Substitutions in an antibody Fv directed at human NXNL2

The target is human nucleoredoxin-like protein 2 (NXNL2), a member of the thioredoxin family. The site spans loops and neighbouring helices and strands, where small polar and hydrophobic residues lie among lysines and arginines.

Target sequence: MVDILGERHLVTCKGATVEAEAALQNKVVALYFAAARCAPSRDFTPLLCDFYTALVAEARRPAPFEVVFVSADGSSQEMLDFMRELHGAWLALPFHDPYRHELRKRYNVTAIPKLVIVKQNGEVITNKGRKQIRERGLACFQDWVEAADIFQNFSV

Starting Fv: VH: QVQLVQSGAEVKKPGSSVKVSCKASGGTFSSYAIHWVRQAPGQGLEWMGEIIPIFGTADYNQRFKGRVTITADESTSTAYMELSSLRSEDTAVYYCARDGEYYDYAFDIWGQGTLVTVSS VL: DIVMTQTPLSLSVTPGQPASISCRSSQSLLWSDGETYLHWYLQKPGQSPQLLIYEVSNRFSGVPDRFSGSGSGTDFTLKISRVEAEDVGVYYCMQSTEWPYTFGQGTKLEIK

A model of the two together, with the target as the first chain:
């Protein structure tokens, strides 16, 4: 994610800060636009958590996959509570980072939840990540990693 | 199931303003963009702008720059479009419409339209 | 702005006969995600527009299968295999690939 998140910092649900480049290098990145007060976001987030966990946490060889939450919450506390309640062990843009708004415009996000799958250079692999996960489950990741041109062994 | 119900017809004088409301019922309001489209008598459709209520941001067709304001009130599930400095050319039916992720920037639900007549 | 040009602007069709409406855009409607955001609407007399076809070729819920869409890049077509009396109205193509969203001029379909 050098081109679109390169020198920025990301946060975990526990508030720890990580460098975006180090955390996202050589991975398929999913930009997750959502909010706690949005019922469809609350319905989808557990499904995304299961998807992420199967690929990254429970796999024999973790897949090169990361999620970056781009919050539309009204406060830092709402964002953090949402992450702790329903999210997987992925990353987020800090609540106070105005780049959250730039990403929404860059990827033309007109509704949430939205899951945009991107290459390292920020090019869109698909803006229908939510639909693909619902319809195909883990199988859709094979297409994403192939489109991203990332050469890595992993098990699903 | 979801319906968009607009405010009633209005007659306005040149130079005044009009504010049209669009109330959503039977579904989710805040997480989907509400668009405004107008149609002058016997003419085609013209996109005016959009608001995404949960983001609180509006985007406008530059053709209407400085004259149109689009807002939303999540507590009442209502979007508003205000057009100022009205001219006779602004006589039109004004529609609100909703898009959603599943139809990818297509307007799946339309309001009934609000006729605004600008006459001296 | 992307200019959308429809042809013909008016169509008079005998019931049961096919109809075809062309829509051309001034630049490609293919977005960087590999999708094409070209949609078709029907505005029946005295009514609001209603969605017929989204993303070039997908029929909206409840739209009869006599309606079909096709095309790519800058050239798109709406076809009605057998026109019925209820199909009268004005047909619009719309692009939502980039702001501002723009419509074609409309094609009025009448029964002769």
């Amino acid at each position: 994610m050098v081109d679109i998140l390169g020198e920025r910092h990301l946060v975990t649900c526990k508030g720890a800060t990580v460098e975006a480049e180090a955390a996202l290098q050589n991975k398929v990145v999913a930009l997750y636009f959502a909010a706690a007060r949005c019922a469809p976001s609350r319905d989808f987030t557990p499904l995304l958590c299961d998807f992420y966990t199967a690929l990254v946490a429970e796999a024999r060889r973790p897949a090169p996959f990361e999620v970056v939450f781009v919050s539309a919450d009204g406060s830092s506390q709402e964002m953090l509570d949402f992450m702790r309640e329903l999210h997987g062990a992925w990353l987020a843009l800090p609540f106070h980072d105005p780049y959250r708004h730039e990403l929404r415009k860059r990827y033309n996000v007109t509704a949430i939840p939205k899951l945009v799958i991107v290459k390292q250079n920020g090019e869109v692999i698909t803006n229908k990540g939510r639909k693909q996960i619902r319809e195909r489950g883990l199988a859709c990741f094979q297409d994403w990693v192939e489109a991203a041109d990332i050469f890595q062994n992993f098990s699903v | 199931q979801v319906q968009l119900v607009q405010s009633g017809a209005e007659v306005k004088k040149p130079g005044s303003s009009v504010k049209v409301s669009c109330k959503a019922s039977g579904g989710t309001f805040s997480s989907y963009a509400i668009h405004w489209v107008r149609q002058a008598p016997g003419q085609g459709l013209e996109w005016m702008g959009e608001i995404i209520p949960i983001f609180g941001t509006a985007d406008y067709n530059q053709r209407f720059k400085g004259r149109v304001t689009i807002t939303a009130d999540e507590s009442t599930s209502t979007a508003y479009m205000e057009l100022s400095s009205l001219r006779s050319e602004d006589t039109a039916v004004y529609y609100c419409a909703r898009d959603g992720e599943y139809y990818d920037y297509a307007f799946d639900i339309w309001g009934q339209g609000t006729l605004v007549t600008v006459s001296s | 702005d992307i200019v959308m040009t429809q042809t013909p602007l008016s169509l008079s069709v005998t019931p049961g006969q096919p109809a075809s409406i062309s829509c051309r855009s001034s630049q490609s409607l293919l977005w960087s995600d590999g999708e094409t955001y070209l949609h078709w609407y029907l505005q029946k007399p005295g009514q609001s527009p209603q969605l017929l076809i989204y993303e070039v070729s997908n029929r909206f819920s409840g739209v009869p299968d006599r309606f079909s869409g096709s095309g790519s890049g800058t050239d798109f077509t709406l076809k009605i295999s057998r026109v019925e009396a209820e199909d009268v109205g004005v047909y619009y193509c719309m692009q939502s690939t980039e702001w501002p969203y723009t419509f074609g001029q409309g094609t009025k379909l009448e029964i002769k």

All structures and binding effects described here are computed rather than observed. Binder residues are marked HC (heavy chain) or LC (light chain), and unmarked residues belong to the target. Numbering is sequential along each chain.

Round 1 combines HC G100→P in CDR-H3 with LC W31→Y and LC E35→Y in CDR-L1. With these applied, binding is predicted to be reduced. Of the original residues, only LC E35 has a steady contact, lying against K128. The variant cannot be placed reliably, so contacts do not explain the loss, although proline may restrict the loop backbone.

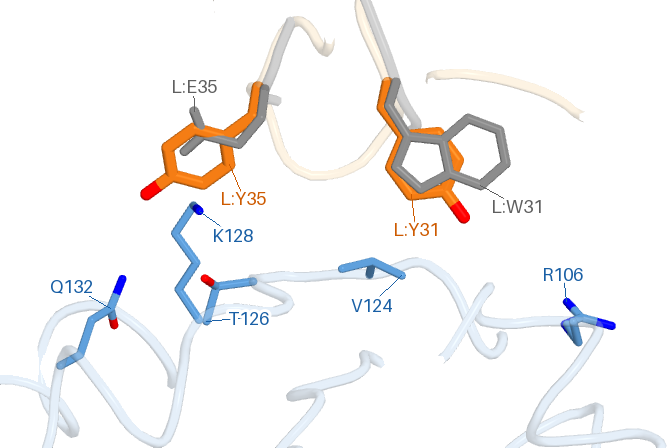
LC E35→Y and LC W31→Y with R106, V124, T126, K128 and Q132, showing old side chains in gray, new ones in orange and target residues in blue. Throughout, dashed lines are the polar contacts of just the one model drawn; the text counts only contacts that most of the models share.

In round 2, HC Y32→Q (CDR-H1), HC D104→W (CDR-H3), LC E55→K (CDR-L2) and LC W99→L (CDR-L3) make the Fv a looser predicted binder than the parent, the best design so far. In the parent, HC Y32 rests on A111, LC W99 grazes N108, HC D104 forms salt bridges with K114 and K128, and LC E55 also pairs with K128. The new pose is uncertain, but removing acids and adding a positive charge beside these lysines is plausibly costly.

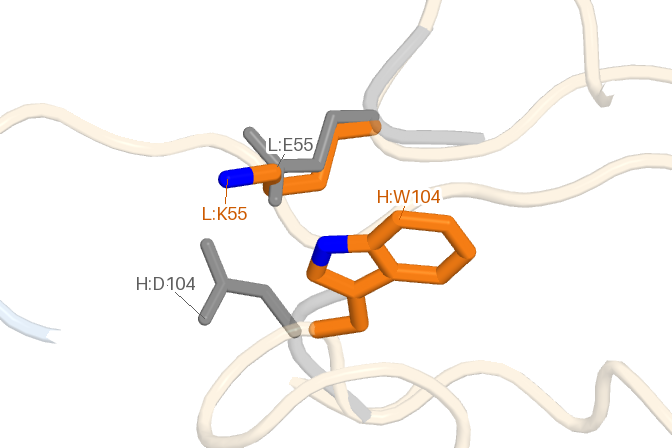
HC D104→W and LC E55→K, with the old binder superimposed on the new pose.

If round 3's HC S31→V (CDR-H1), HC F55→Q (CDR-H2) and LC E55→Q go ahead, the parent is expected to remain the better binder. HC S31 originally makes a backbone hydrogen bond with I112, and the HC F55 ring lies against A72, R104 and I112. No dependable pose emerges, though losing that ring and the LC E55 salt bridge could both contribute.

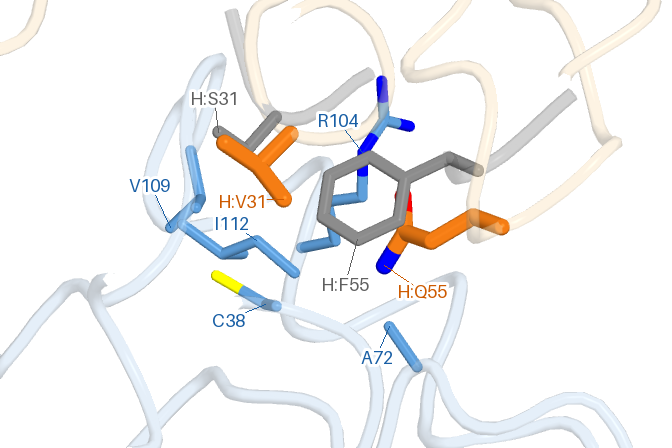
HC S31→V and HC F55→Q with C38, A72, R104, V109 and I112.

With HC Y32→W and LC W31→Y applied in round 4, modelled binding is reduced, and the starting design remains the parent. An indole may fit poorly where HC Y32 meets A111, but the variant's placement is too uncertain to show this.

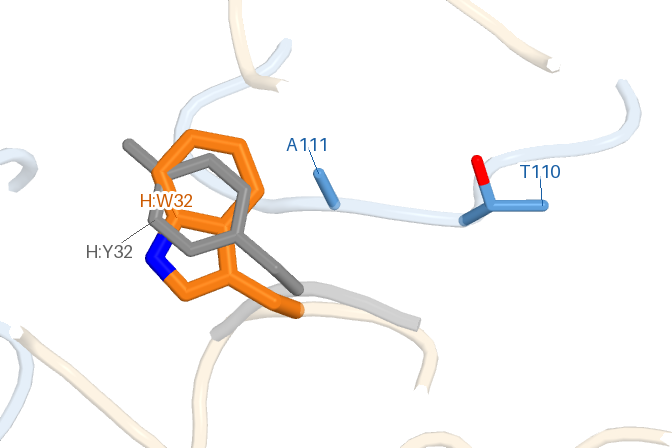
HC Y32→W with T110 and A111.

In round 5, HC I54→Y (CDR-H2), HC G100→S, HC Y103→G (CDR-H3) and LC W31→Y make the Fv a far tighter predicted binder, and it becomes the parent. HC Y54 keeps the contact with I112 and exchanges R37 for A72, while HC S100 and LC Y31 only brush A111 and N108, respectively. HC Y103 had no steady partner, whereas the backbones of HC G103 and HC Y102 now hydrogen-bond to K114, and that of HC E101 to R130. Glycine may let the loop settle closer, outweighing lost CDR-H1 packing and the lost salt bridge from HC D59 to K105, but its effect is not isolated.

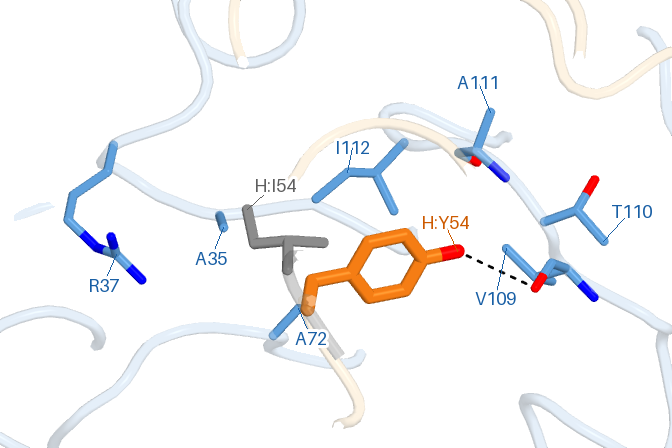
HC I54→Y with A35, R37, A72 and V109 to I112.

If round 6's HC Y54→I, HC G103→Y, HC D104→E and HC Y105→W go ahead, the parent is predicted to be outperformed, and all are carried forward. HC I54 now reaches A35 and R37 as well as A72 and I112. In CDR-H3, HC W105 keeps the tyrosine's hydrogen bond to the N108 backbone and its packing against N108 and T110, and the larger ring extends to N127. HC E104 pairs with K114 instead of K128 and K131. The backbone bonds gained in round 5 disappear, so broader packing may account for the improvement.

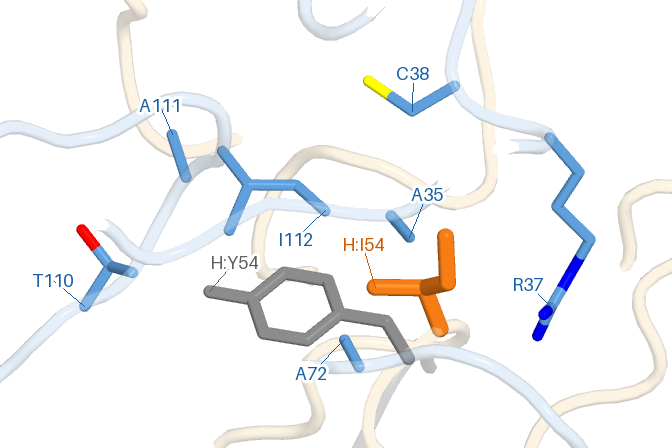
HC Y54→I with A35, R37, C38, A72 and T110 to I112.

With HC E50→V (CDR-H2) and HC E104→D applied in round 7, computed binding is roughly maintained, and the parent is retained. Valine gives up faint contacts with R104, N108 and T110, and the shorter acid switches from K114 to K128 and K131. New packing against P40 and V109 may offset contacts lost at A111, R104 and K105.

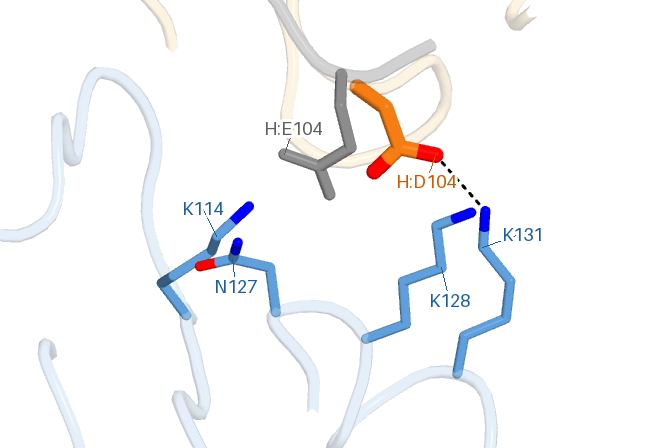
HC E104→D with K114, N127, K128 and K131.

In round 8, HC Y32→L, HC I52→K, HC D59→K and HC E104→Y make the Fv a far looser predicted binder. In the parent's CDR-H2, HC I52 sits against T110 and HC D59 pairs with R104 and K105, so lysines here would probably be repelled. The ring against A111 and the acid facing K114 are also removed. Without a reliable pose, these explanations remain tentative.

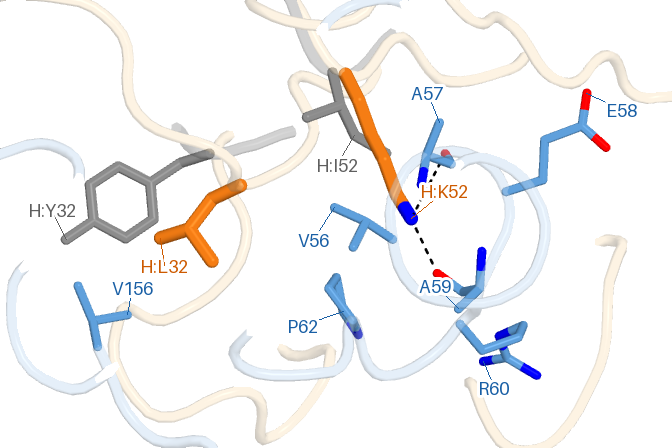
HC I52→K and HC Y32→L, with the old binder superimposed on the new pose and V56 to R60, P62 and V156 drawn.

If round 9's HC E104→D, LC W99→Y and LC Y101→W go ahead, the parent is expected to stay slightly ahead. HC D104 bridges to K128 as well as K114, and LC Y99 preserves the tryptophan's hydrogen bond and packing with N108. Nearby in CDR-L3, LC W101 loses the tyrosine's hydrogen bond to N108. This loss, with reduced packing at T110 and A111, may explain the small decline.

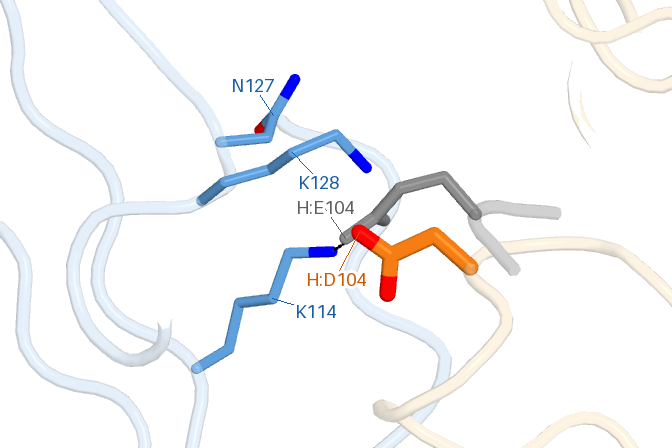
HC E104→D with K114, N127 and K128.

With HC I54→Q, HC F55→E, LC Y31→K and LC W99→I applied in round 10, predicted binding is greatly reduced. The variant has no trustworthy pose, but polar side chains are probably ill suited to the nonpolar patch around A72 and I112 that HC I54 and HC F55 cover. The light chain also gives up aromatic rings against V124 and N108.

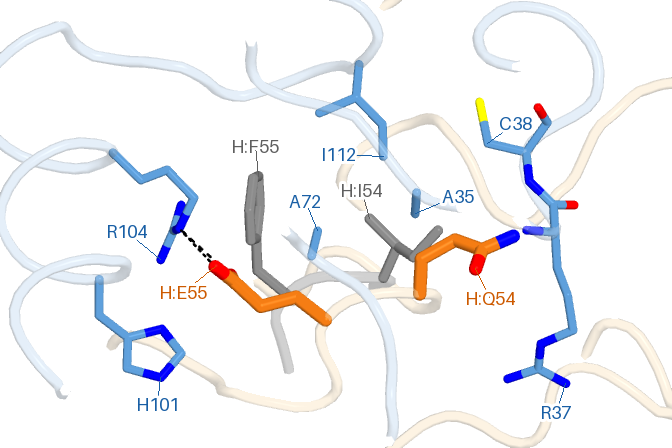
HC I54→Q and HC F55→E with A35, R37, C38, A72, H101, R104 and I112.

In round 11, HC G27→Y in CDR-H1 and HC Y102→E, HC Y103→G and HC E104→D in CDR-H3 make the Fv a far tighter modelled binder, and it becomes the parent. Of the new residues, only HC D104 contacts the target steadily, adding K128 to the pairing with K114. Elsewhere, HC T28 gains C38 and P40, HC I54 gains C38, and HC E101 loses its salt bridge to R130. The same aspartate accompanied no gain in rounds 7 and 9, so the contacts explain this result only partly. Loop flexibility and added negative charge near a basic surface may contribute.

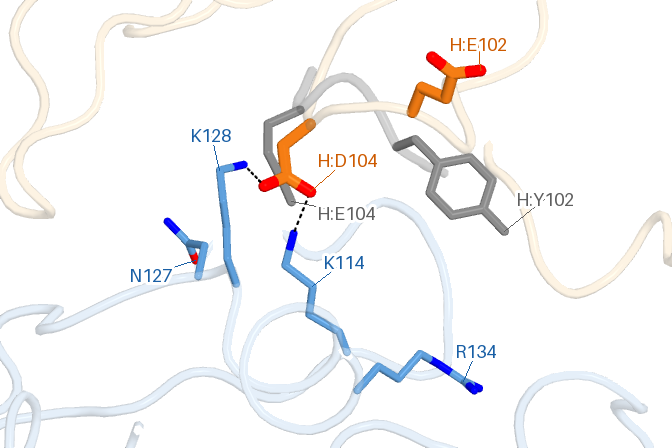
HC E104→D and HC Y102→E with K114, N127, K128 and R134.

If round 12's HC T57→E (CDR-H2), LC S32→K (CDR-L1) and LC E98→Q (CDR-L3) go ahead, the parent is predicted to be about matched, so it stays. Where threonine only grazed R104, HC E57 forms a salt bridge with it and a hydrogen bond with H101. LC K32 reaches the R106 backbone and lies against V124, while LC Q98 makes no steady contact. The cost of desolvating these charges, or HC F55 losing contact with I112, may cancel the gains.

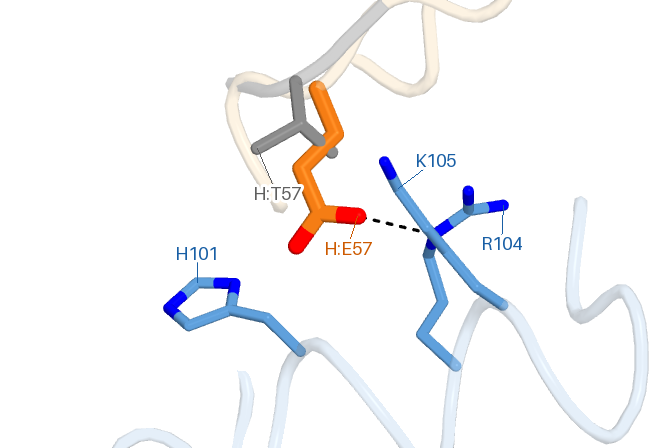
HC T57→E with H101, R104 and K105.

With HC S31→T, HC T57→E and LC E98→Q applied in round 13, binding is expected to be roughly maintained, and none is kept. HC T31 retains the backbone bond to I112 and adds packing against C38 and I112, while HC E57 again engages H101 and R104. However, HC T28 leaves C38 and P40, and HC I54 leaves A35, suggesting that contacts are mostly redistributed.

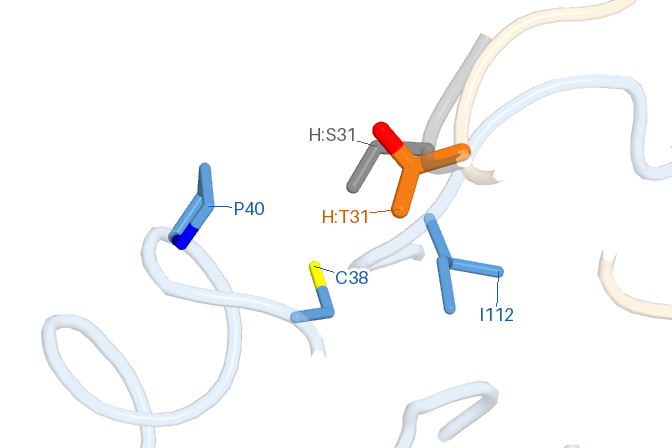
HC S31→T with C38, P40 and I112.

In round 14, HC T28→D (CDR-H1), HC I54→V and HC F55→W make the Fv a tighter predicted binder, and all are kept. HC W55 retains A72 and R104, releases I112, and spreads onto F33, S71, R100 and H101. The smaller HC V54 loses packing with A35 and R37 but still covers C38, A72 and I112, and its backbone hydrogen-bonds to R37. HC D28 keeps only P40. The indole's wider reach is a plausible source of the gain, though it is not tested alone.

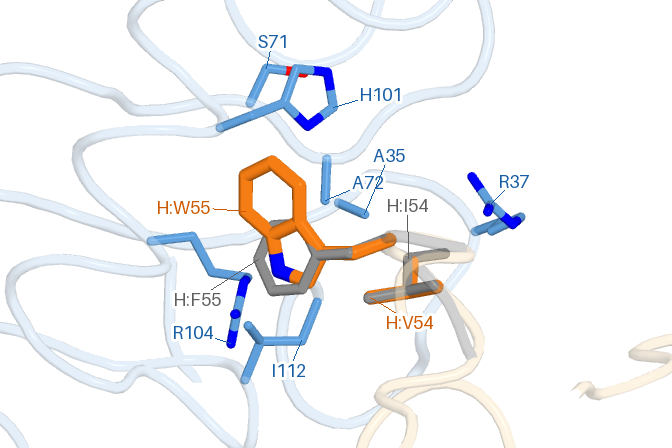
HC F55→W and HC I54→V with A35, R37, S71, A72, H101, R104 and I112.

The round 14 design is the best overall and is predicted to bind far better than the starting Fv. It carries HC G27→Y, HC T28→D, HC I54→V, HC F55→W, HC G100→S, HC Y102→E, HC Y103→G, HC Y105→W and LC W31→Y.

Final Fv: VH: QVQLVQSGAEVKKPGSSVKVSCKASGYDFSSYAIHWVRQAPGQGLEWMGEIIPVWGTADYNQRFKGRVTITADESTSTAYMELSSLRSEDTAVYYCARDSEEGDWAFDIWGQGTLVTVSS VL: DIVMTQTPLSLSVTPGQPASISCRSSQSLLYSDGETYLHWYLQKPGQSPQLLIYEVSNRFSGVPDRFSGSGSGTDFTLKISRVEAEDVGVYYCMQSTEWPYTFGQGTKLEIK

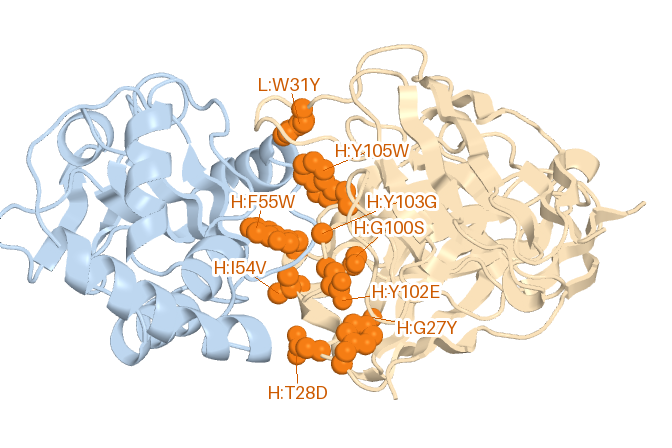
The final complex, with the target in pale blue, the binder in pale orange and side chains that differ from the start as orange spheres.

The predictions favor a hydrophobic CDR-H2 tip over A72 and I112, best served here by valine at HC 54 beside tryptophan at HC 55. The target stretch from N108 to I112 is held by backbone hydrogen bonds from HC S31 and HC A33, by HC I52 and HC D99, and by aromatic residues at HC 32, HC 105, LC 99 and LC 101. Around this core, the favored designs place acids opposite basic residues: HC D59 at R104, framework HC E74 at R37, HC D104 at K114 and K128, and LC E55 at K128. Glycine at HC 103 accompanies both large gains, although round 6 improves while removing it. Because substitutions always come in groups, these preferences are inferences. The predictions disfavor a polar CDR-H2 tip and lysines or aromatics in place of the interfacial acids, and they show little reward for extra polar contacts at HC 57 or LC 32.